# Nanobody substitutions at the surface of a DUF3168 protein

The target was a DUF3168 domain-containing protein. Its binding site combined β-strands, a short helical segment and an adjoining loop.

Target sequence: MNLSDVSGIVYNRVLANLPVEITPDRFVIASGGLPDDTTEKPGLILTHNPGPWAITTLGGEGVCRRRLRTGNVFLQVRTPAQYGMDTLSIDIADRLARLFEGIWQDRPLIYTDVDVRYQGRDNSWFLTNTVITYEFEEIY

Starting nanobody (VHH) sequence: EVQLVESGGGLVQTGDSLRLSCAASGSGASVNQPAWFRQAPGKQRELVARVLSSGKLVYADFAKVRFTISRDTAKQTVYLQMSSLRPEDTAVYYCAVPVLALPYWGQGTQVTVSS

The two are predicted to dock like this:
Amino acid sequence: MNLSDVSGIVYNRVLANLPVEITPDRFVIASGGLPDDTTEKPGLILTHNPGPWAITTLGGEGVCRRRLRTGNVFLQVRTPAQYGMDTLSIDIADRLARLFEGIWQDRPLIYTDVDVRYQGRDNSWFLTNTVITYEFEEIY
Amino acid sequence: EVQLVESGGGLVQTGDSLRLSCAASGSGASVNQPAWFRQAPGKQRELVARVLSSGKLVYADFAKVRFTISRDTAKQTVYLQMSSLRPEDTAVYYCAVPVLALPYWGQGTQVTVSS
């Protein structure tokens, strides 16, 4: 539909299948959204990074301009680092990736790739991203 | 105008191997990100295997050891090699590919595994 709808579509799928370690109040859209960033509770941040697009022009009946929109949605898992274990953030991110590996699409999005990227330690947090690559056709 | 045609299904015995093929044709056809799904009677369609845009292979848990997805881009063909078949693998198998963000499905091929 619109590029601005991408975050909501992905958010709703994750919310319906939220990992047990992440309470709903700890799952937010955008980088600044977690309340009181305590080191005792995991968090999940959804960030949308739109990618490049290519114009596709259809010949034939009912001609409209079309383009292929692509991009990434990042699900950043944050787990407390105070206990010296980074495996929880990786495990949560891997479980999130499985939600999108088996699902080909959430209309109109097609999920073309999913990856898990360990980012290391950032102050009090271990960080691991689930990176979801999508595409959809935009009619304009 | 993309068409997908599956073949290679049939009746086999427990423990047999079987190779499914899916030929893609038509304007804009490609097999870059193919998937195989299956649907048993009375059950929901489920993923068997897919190829992600990075080339990464994803398999359902039941398929990880016994099944292999592959493709021949020169022939525009996707394959599913199935080994050690079991009665619970009995289903209609469908191939699917996206073309310009639109999903295309084959008609399906029946696989029946007898005891």

Numbering is sequential along each chain and follows no antibody scheme. Initially, the binder's CDR2 lay against target E101, T112 and D113, while CDR3 reached target I110 and E135 to E137. Framework and CDR3 residues surrounded target W104. All structures and binding outcomes here were computed, and none was measured.

## 1. L52M, S53Y, L102I

In CDR2, L52 packed on target D113, and S53 hydrogen-bonded to target T112 and D113. In CDR3, L102 grazed target I110. Predicted affinity rose with the three substitutions, making this variant the running best.

M52 additionally reached target E101, and I102 met target E137. Y53 kept the backbone bond to target T112 but lost serine's side-chain bonds. The added packing may have outweighed that loss, though no substitution was isolated.

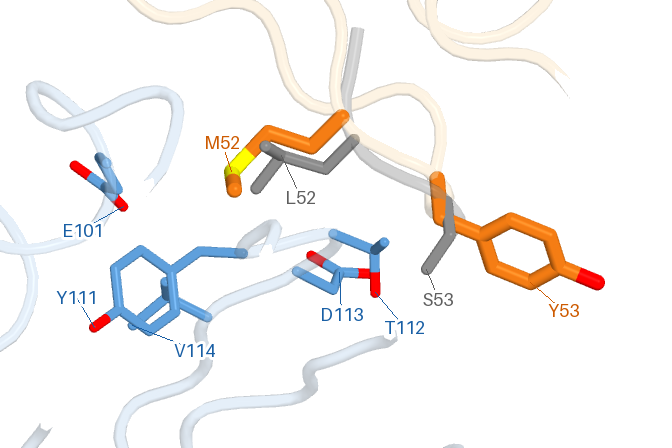
L52M and S53Y beside target E101, T112 and D113, with old side chains gray, new ones orange and target residues blue. Only one of the repeated predictions is pictured each time, with dashes for its possible hydrogen bonds; the discussion ignores those that don't recur across predictions.

## 2. A101G

A101 in CDR3 rested on target E135, F136 and E137, and its backbone hydrogen-bonded to E135. Glycine came out ahead in the prediction and was carried forward.

G101 kept that bond and added a backbone-to-backbone bond with target E137, while binder P103 gained contact with target I110. Removing the methyl group probably let the loop settle closer to the strand.

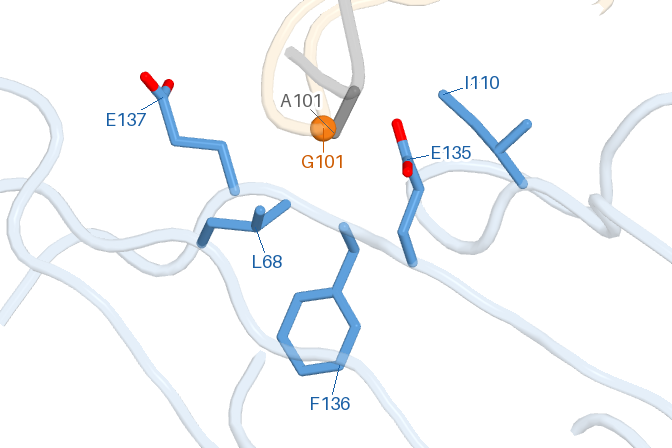
A101G beside target E135, F136 and E137.

## 3. V99L, G101L

Within CDR3, V99 had no consistent partner, whereas G101 bonded to target E135 and E137. Predicted affinity fell sharply with the two leucines. No reliable complex emerged, possibly because a side chain at 101 held the backbone away from the strand, although V99L may have contributed.

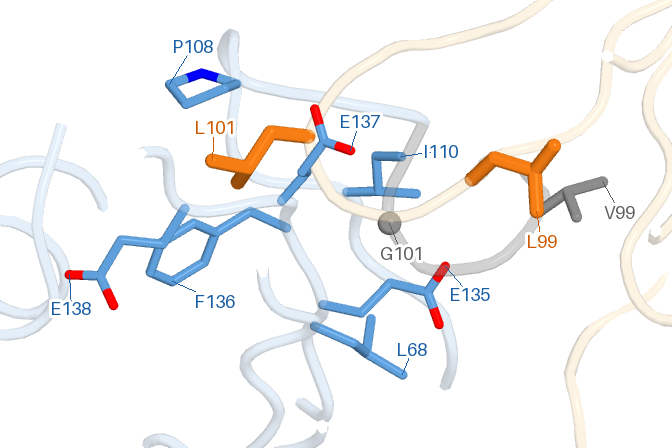
G101L and V99L overlaid on the earlier pose, near target I110, E135 and E137.

## 4. M52K, L100H

M52 in CDR2 lay across target E101, D113 and V114, and L100 in CDR3 touched target T56. The variant was far inferior by the score, and its placement was uncertain. Lysine might seem suited to the nearby acidic residues, but both substitutions replaced hydrophobic side chains whose packing may have mattered more.

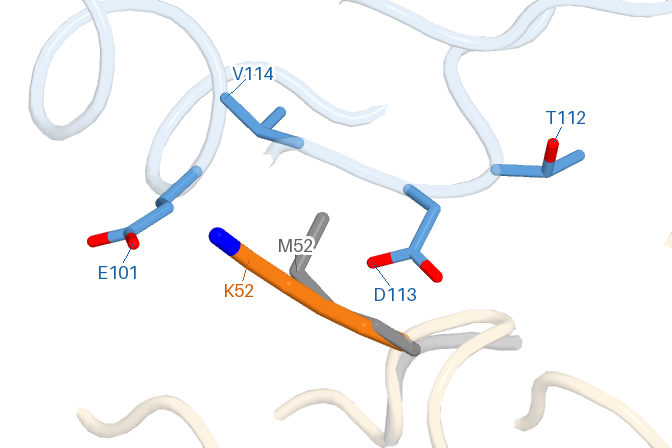
M52K overlaid on the earlier pose, near target E101, D113 and V114.

## 5. Q33T, Y53S

Q33 in CDR1 touched target T112, while Y53 in CDR2 lay on target T112 and D113 and made a backbone bond to the former. The pair was predicted to be helpful and joined the running best.

The restored S53 kept the backbone bond and regained its hydrogen bond to target D113. T33 left target T112 and only brushed W104. A small hydroxyl side chain plausibly suited the aspartate better than a ring, but the two effects were not separated.

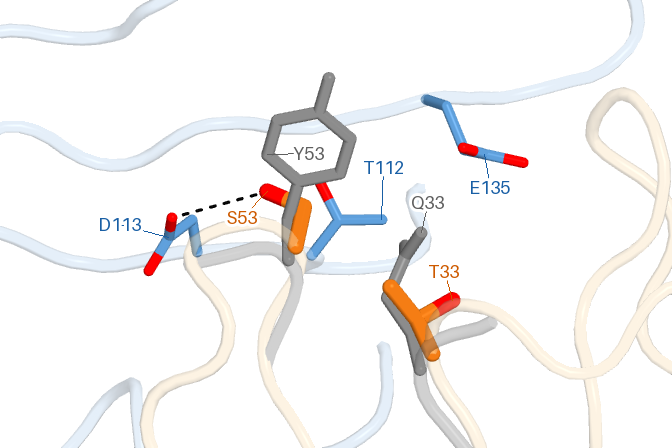
Y53S and Q33T beside target T112, D113 and E135.

## 6. K56Y, A96M, L100Y

K56 in CDR2 formed a salt bridge with target E101. In CDR3, A96 and L100 touched target W104 and T56, respectively. This variant came out far behind in the prediction, without a dependable binding arrangement. Lost charge pairing or crowding by the larger residues could have been responsible.

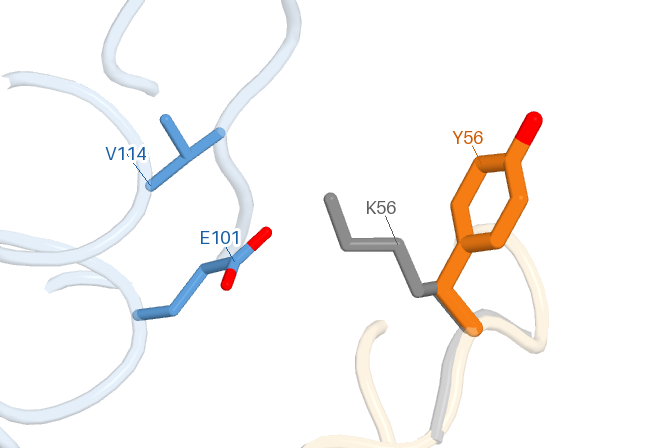
K56Y overlaid on the earlier pose, near target E101 and V114.

## 7. A35V, A96R, P103F

A35 in CDR1 and A96 in CDR3 both lay against target W104, and binder P103 touched target I110. Enlarging all three was predicted to be very harmful. The binder could not be placed reliably, perhaps because the added bulk filled the space that had accommodated the tryptophan.

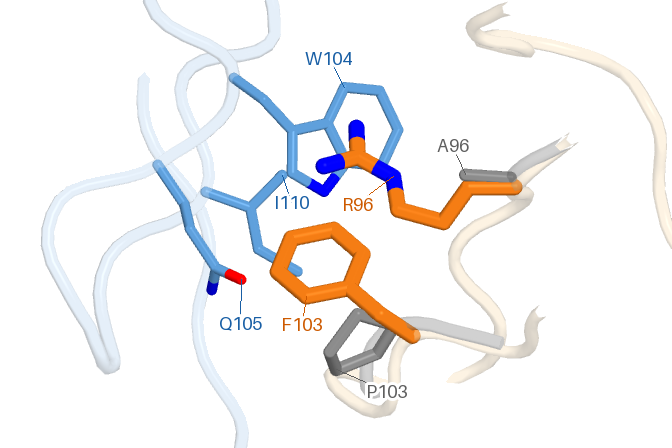
P103F and A96R overlaid on the earlier pose, near target W104, Q105 and I110.

## 8. T33A, A35G, I102L

In CDR1, T33 grazed target W104 and A35 packed against it, while I102 in CDR3 touched target E137. Predicted affinity was essentially unchanged, and the running best stayed as it was.

A33 still brushed the tryptophan, G35 lost steady contact, and L102 still met target E137. These positions appeared to tolerate modest changes, at least in combination.

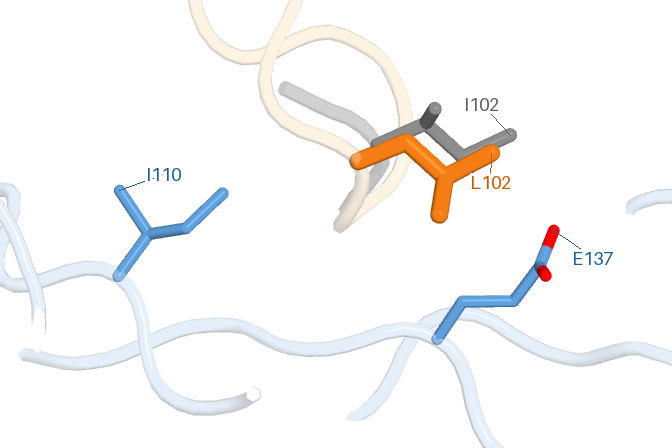
I102L beside target I110 and E137.

## 9. R50Y, G101Y, P103S

R50 in CDR2 hydrogen-bonded to the backbone of target E101, I103 and Y111 and leaned on W104. Binder G101 bonded to target E135 and E137, and binder P103 touched target I110. Predicted affinity dropped steeply, and no trustworthy complex resulted. Tyrosine could not be expected to reproduce arginine's spread of hydrogen bonds, but the CDR3 substitutions were also plausible causes.

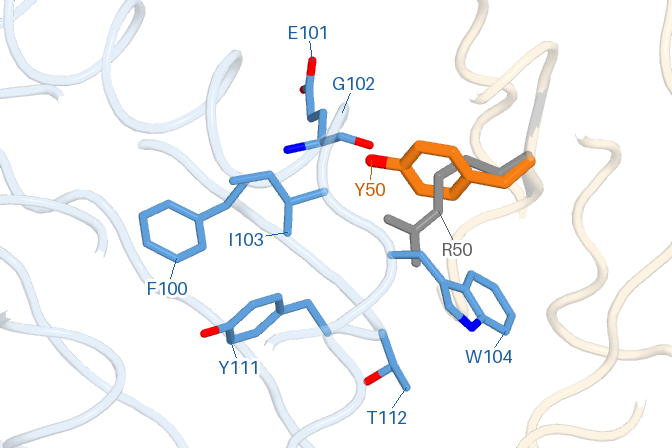
R50Y overlaid on the earlier pose, near target E101, I103, W104 and Y111.

## 10. P98N

P98 in CDR3 sat against target W104 and I110. Asparagine was inferior by the score.

N98 kept both contacts and hydrogen-bonded to target E135, but binder G101 lost its backbone bond to target E137. Proline probably held the loop in a shape that supported this pairing.

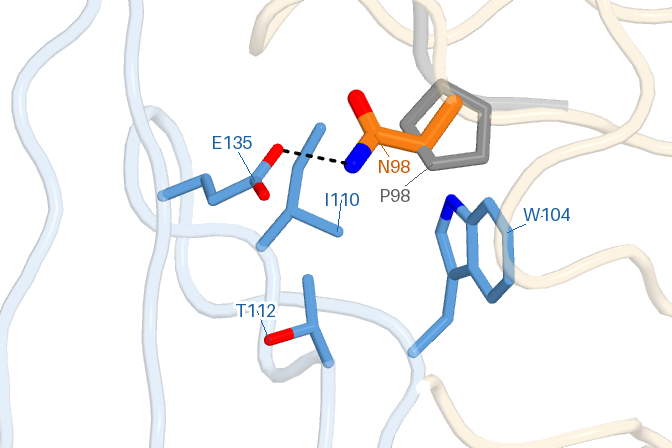
P98N beside target W104, I110 and E135.

## 11. R50Y, S54Y, L100N

In CDR2, R50 bonded to the target backbone and S54 to target D113, while L100 in CDR3 touched target T56. The combination was predicted to be strongly harmful and left the interface unresolved. Loss of the arginine was again a candidate, as were added bulk at 54 and lost hydrophobic packing at 100.

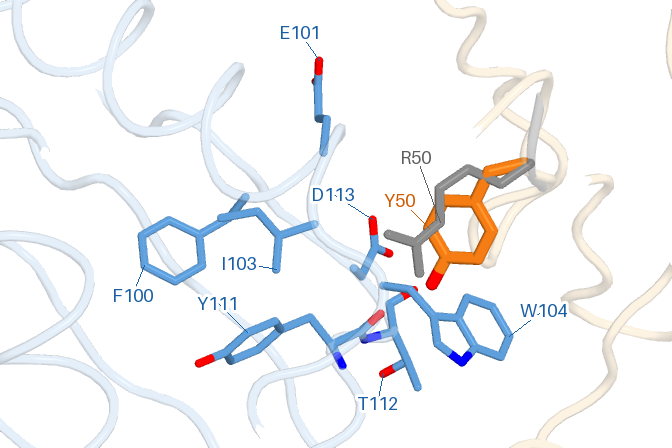
R50Y overlaid on the earlier pose, near target E101, I103, Y111 and D113.

## 12. S54R, G101S

Binder S54 held target D113 through both backbone and side chain, and binder G101 bonded to target E135 and E137. The prediction put this variant far behind, with no reliable placement. Arginine may have been too long despite its complementary charge, or even serine may have crowded position 101.

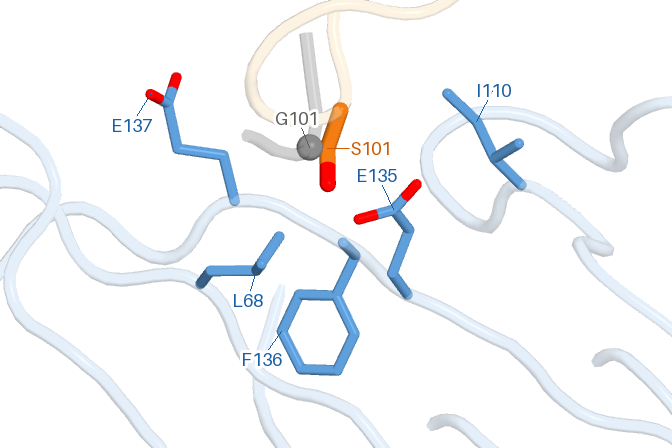
G101S beside target E135, F136 and E137.

## 13. A96V, P98Y, I102N

In CDR3, A96 touched target W104, P98 touched target W104 and I110, and I102 touched target E137. A large fall in predicted affinity followed the substitutions. The new contacts could not be established, though crowding around the tryptophan and loss of proline's rigidity were plausible explanations.

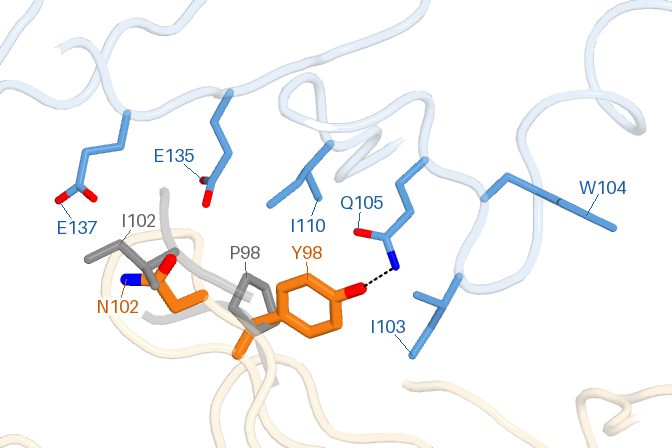
P98Y and I102N beside target W104, I110 and E137.

## 14. P98K

Lysine replaced the CDR3 proline that rested on target W104 and I110. This substitution was far inferior by the score.

K98 retained those contacts and bonded to the backbone of target Y111. However, binder G101 lost its bond to target E137, and binder M52 lost contact with target V114. As with asparagine, a new local bond apparently failed to offset disruption elsewhere.

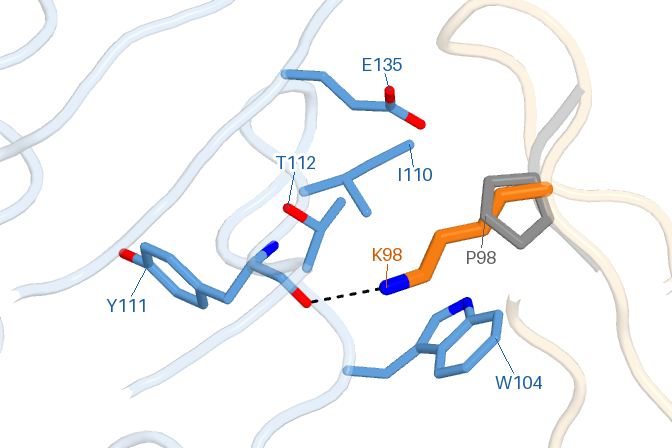
P98K beside target W104, I110 and Y111.

## 15. R50K, G101N

Binder R50 bridged the backbone of target E101, I103 and Y111, while binder G101 bonded to target E135 and E137. Predicted affinity fell greatly, and the binding geometry was uncertain. Lysine kept the charge but lacked arginine's branched array of hydrogen-bond donors, and asparagine added bulk near the strand. Either could have accounted for the decline.

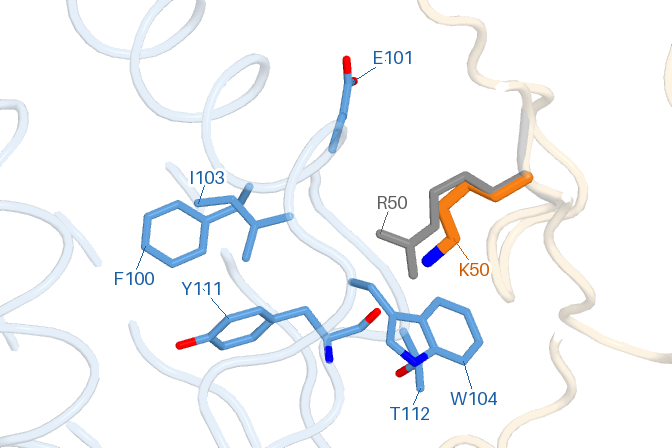
R50K overlaid on the earlier pose, near target E101, I103 and Y111.

## 16. P98L, P103K

Both CDR3 prolines touched target I110, and P98 also met target W104. Their replacements came out far behind in the prediction.

L98 kept its neighbors and added target E135. K103 left target I110 for W104 and Q105, hydrogen-bonding to the latter but approaching the positively charged target R107. Binder R50 lost its bond to target E101 and its contact with W104, and binder M52 left target V114. Charge repulsion and a reshaped loop may both have contributed.

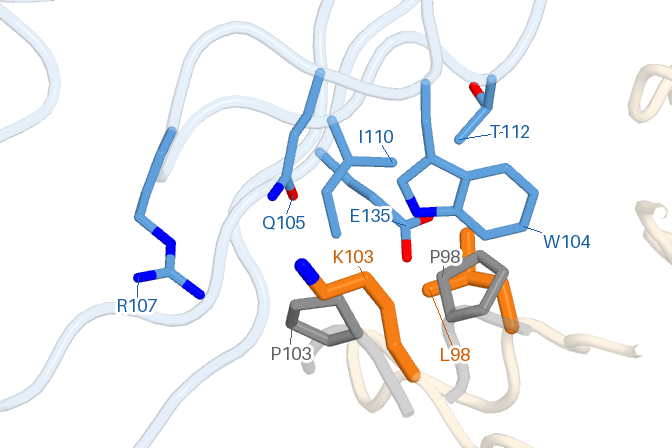
P103K and P98L beside target W104, Q105, R107 and I110.

## The best design and what the target favored

Variant 5 was the overall best, carrying Q33T, L52M, A101G and L102I. It came out far ahead of the starting nanobody in the prediction, with a confidently modelled interface.

Final sequence: EVQLVESGGGLVQTGDSLRLSCAASGSGASVNTPAWFRQAPGKQRELVARVMSSGKLVYADFAKVRFTISRDTAKQTVYLQMSSLRPEDTAVYYCAVPVLGIPYWGQGTQVTVSS

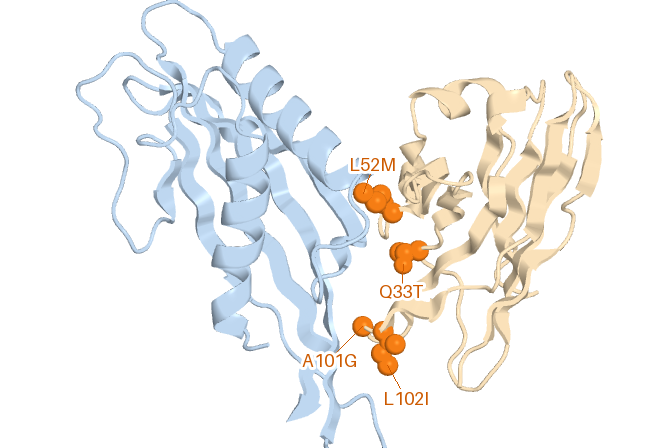
The final complex, with the target pale blue, the binder pale orange and side chains that differ from the start as orange spheres.

In CDR2, the predictions favored arginine at 50 to bond with the target backbone, serines at 53 and 54 for target D113, methionine at 52 for packing, and lysine at 56 opposite target E101. These preferences were inferred from combined substitutions. Target W104 was accommodated by small binder residues at 35 and 96, alongside framework F37 and W105, which were never varied.

The clearest evidence lay in CDR3, where single substitutions favored proline at 98 and glycine at 101, both associated with backbone pairing to target E137. Binder L100, I102 and P103 supplied nonpolar packing around them. The predictions argued against adding a side chain at 101, replacing R50 or P98, crowding target W104, or placing positive charge near target R107.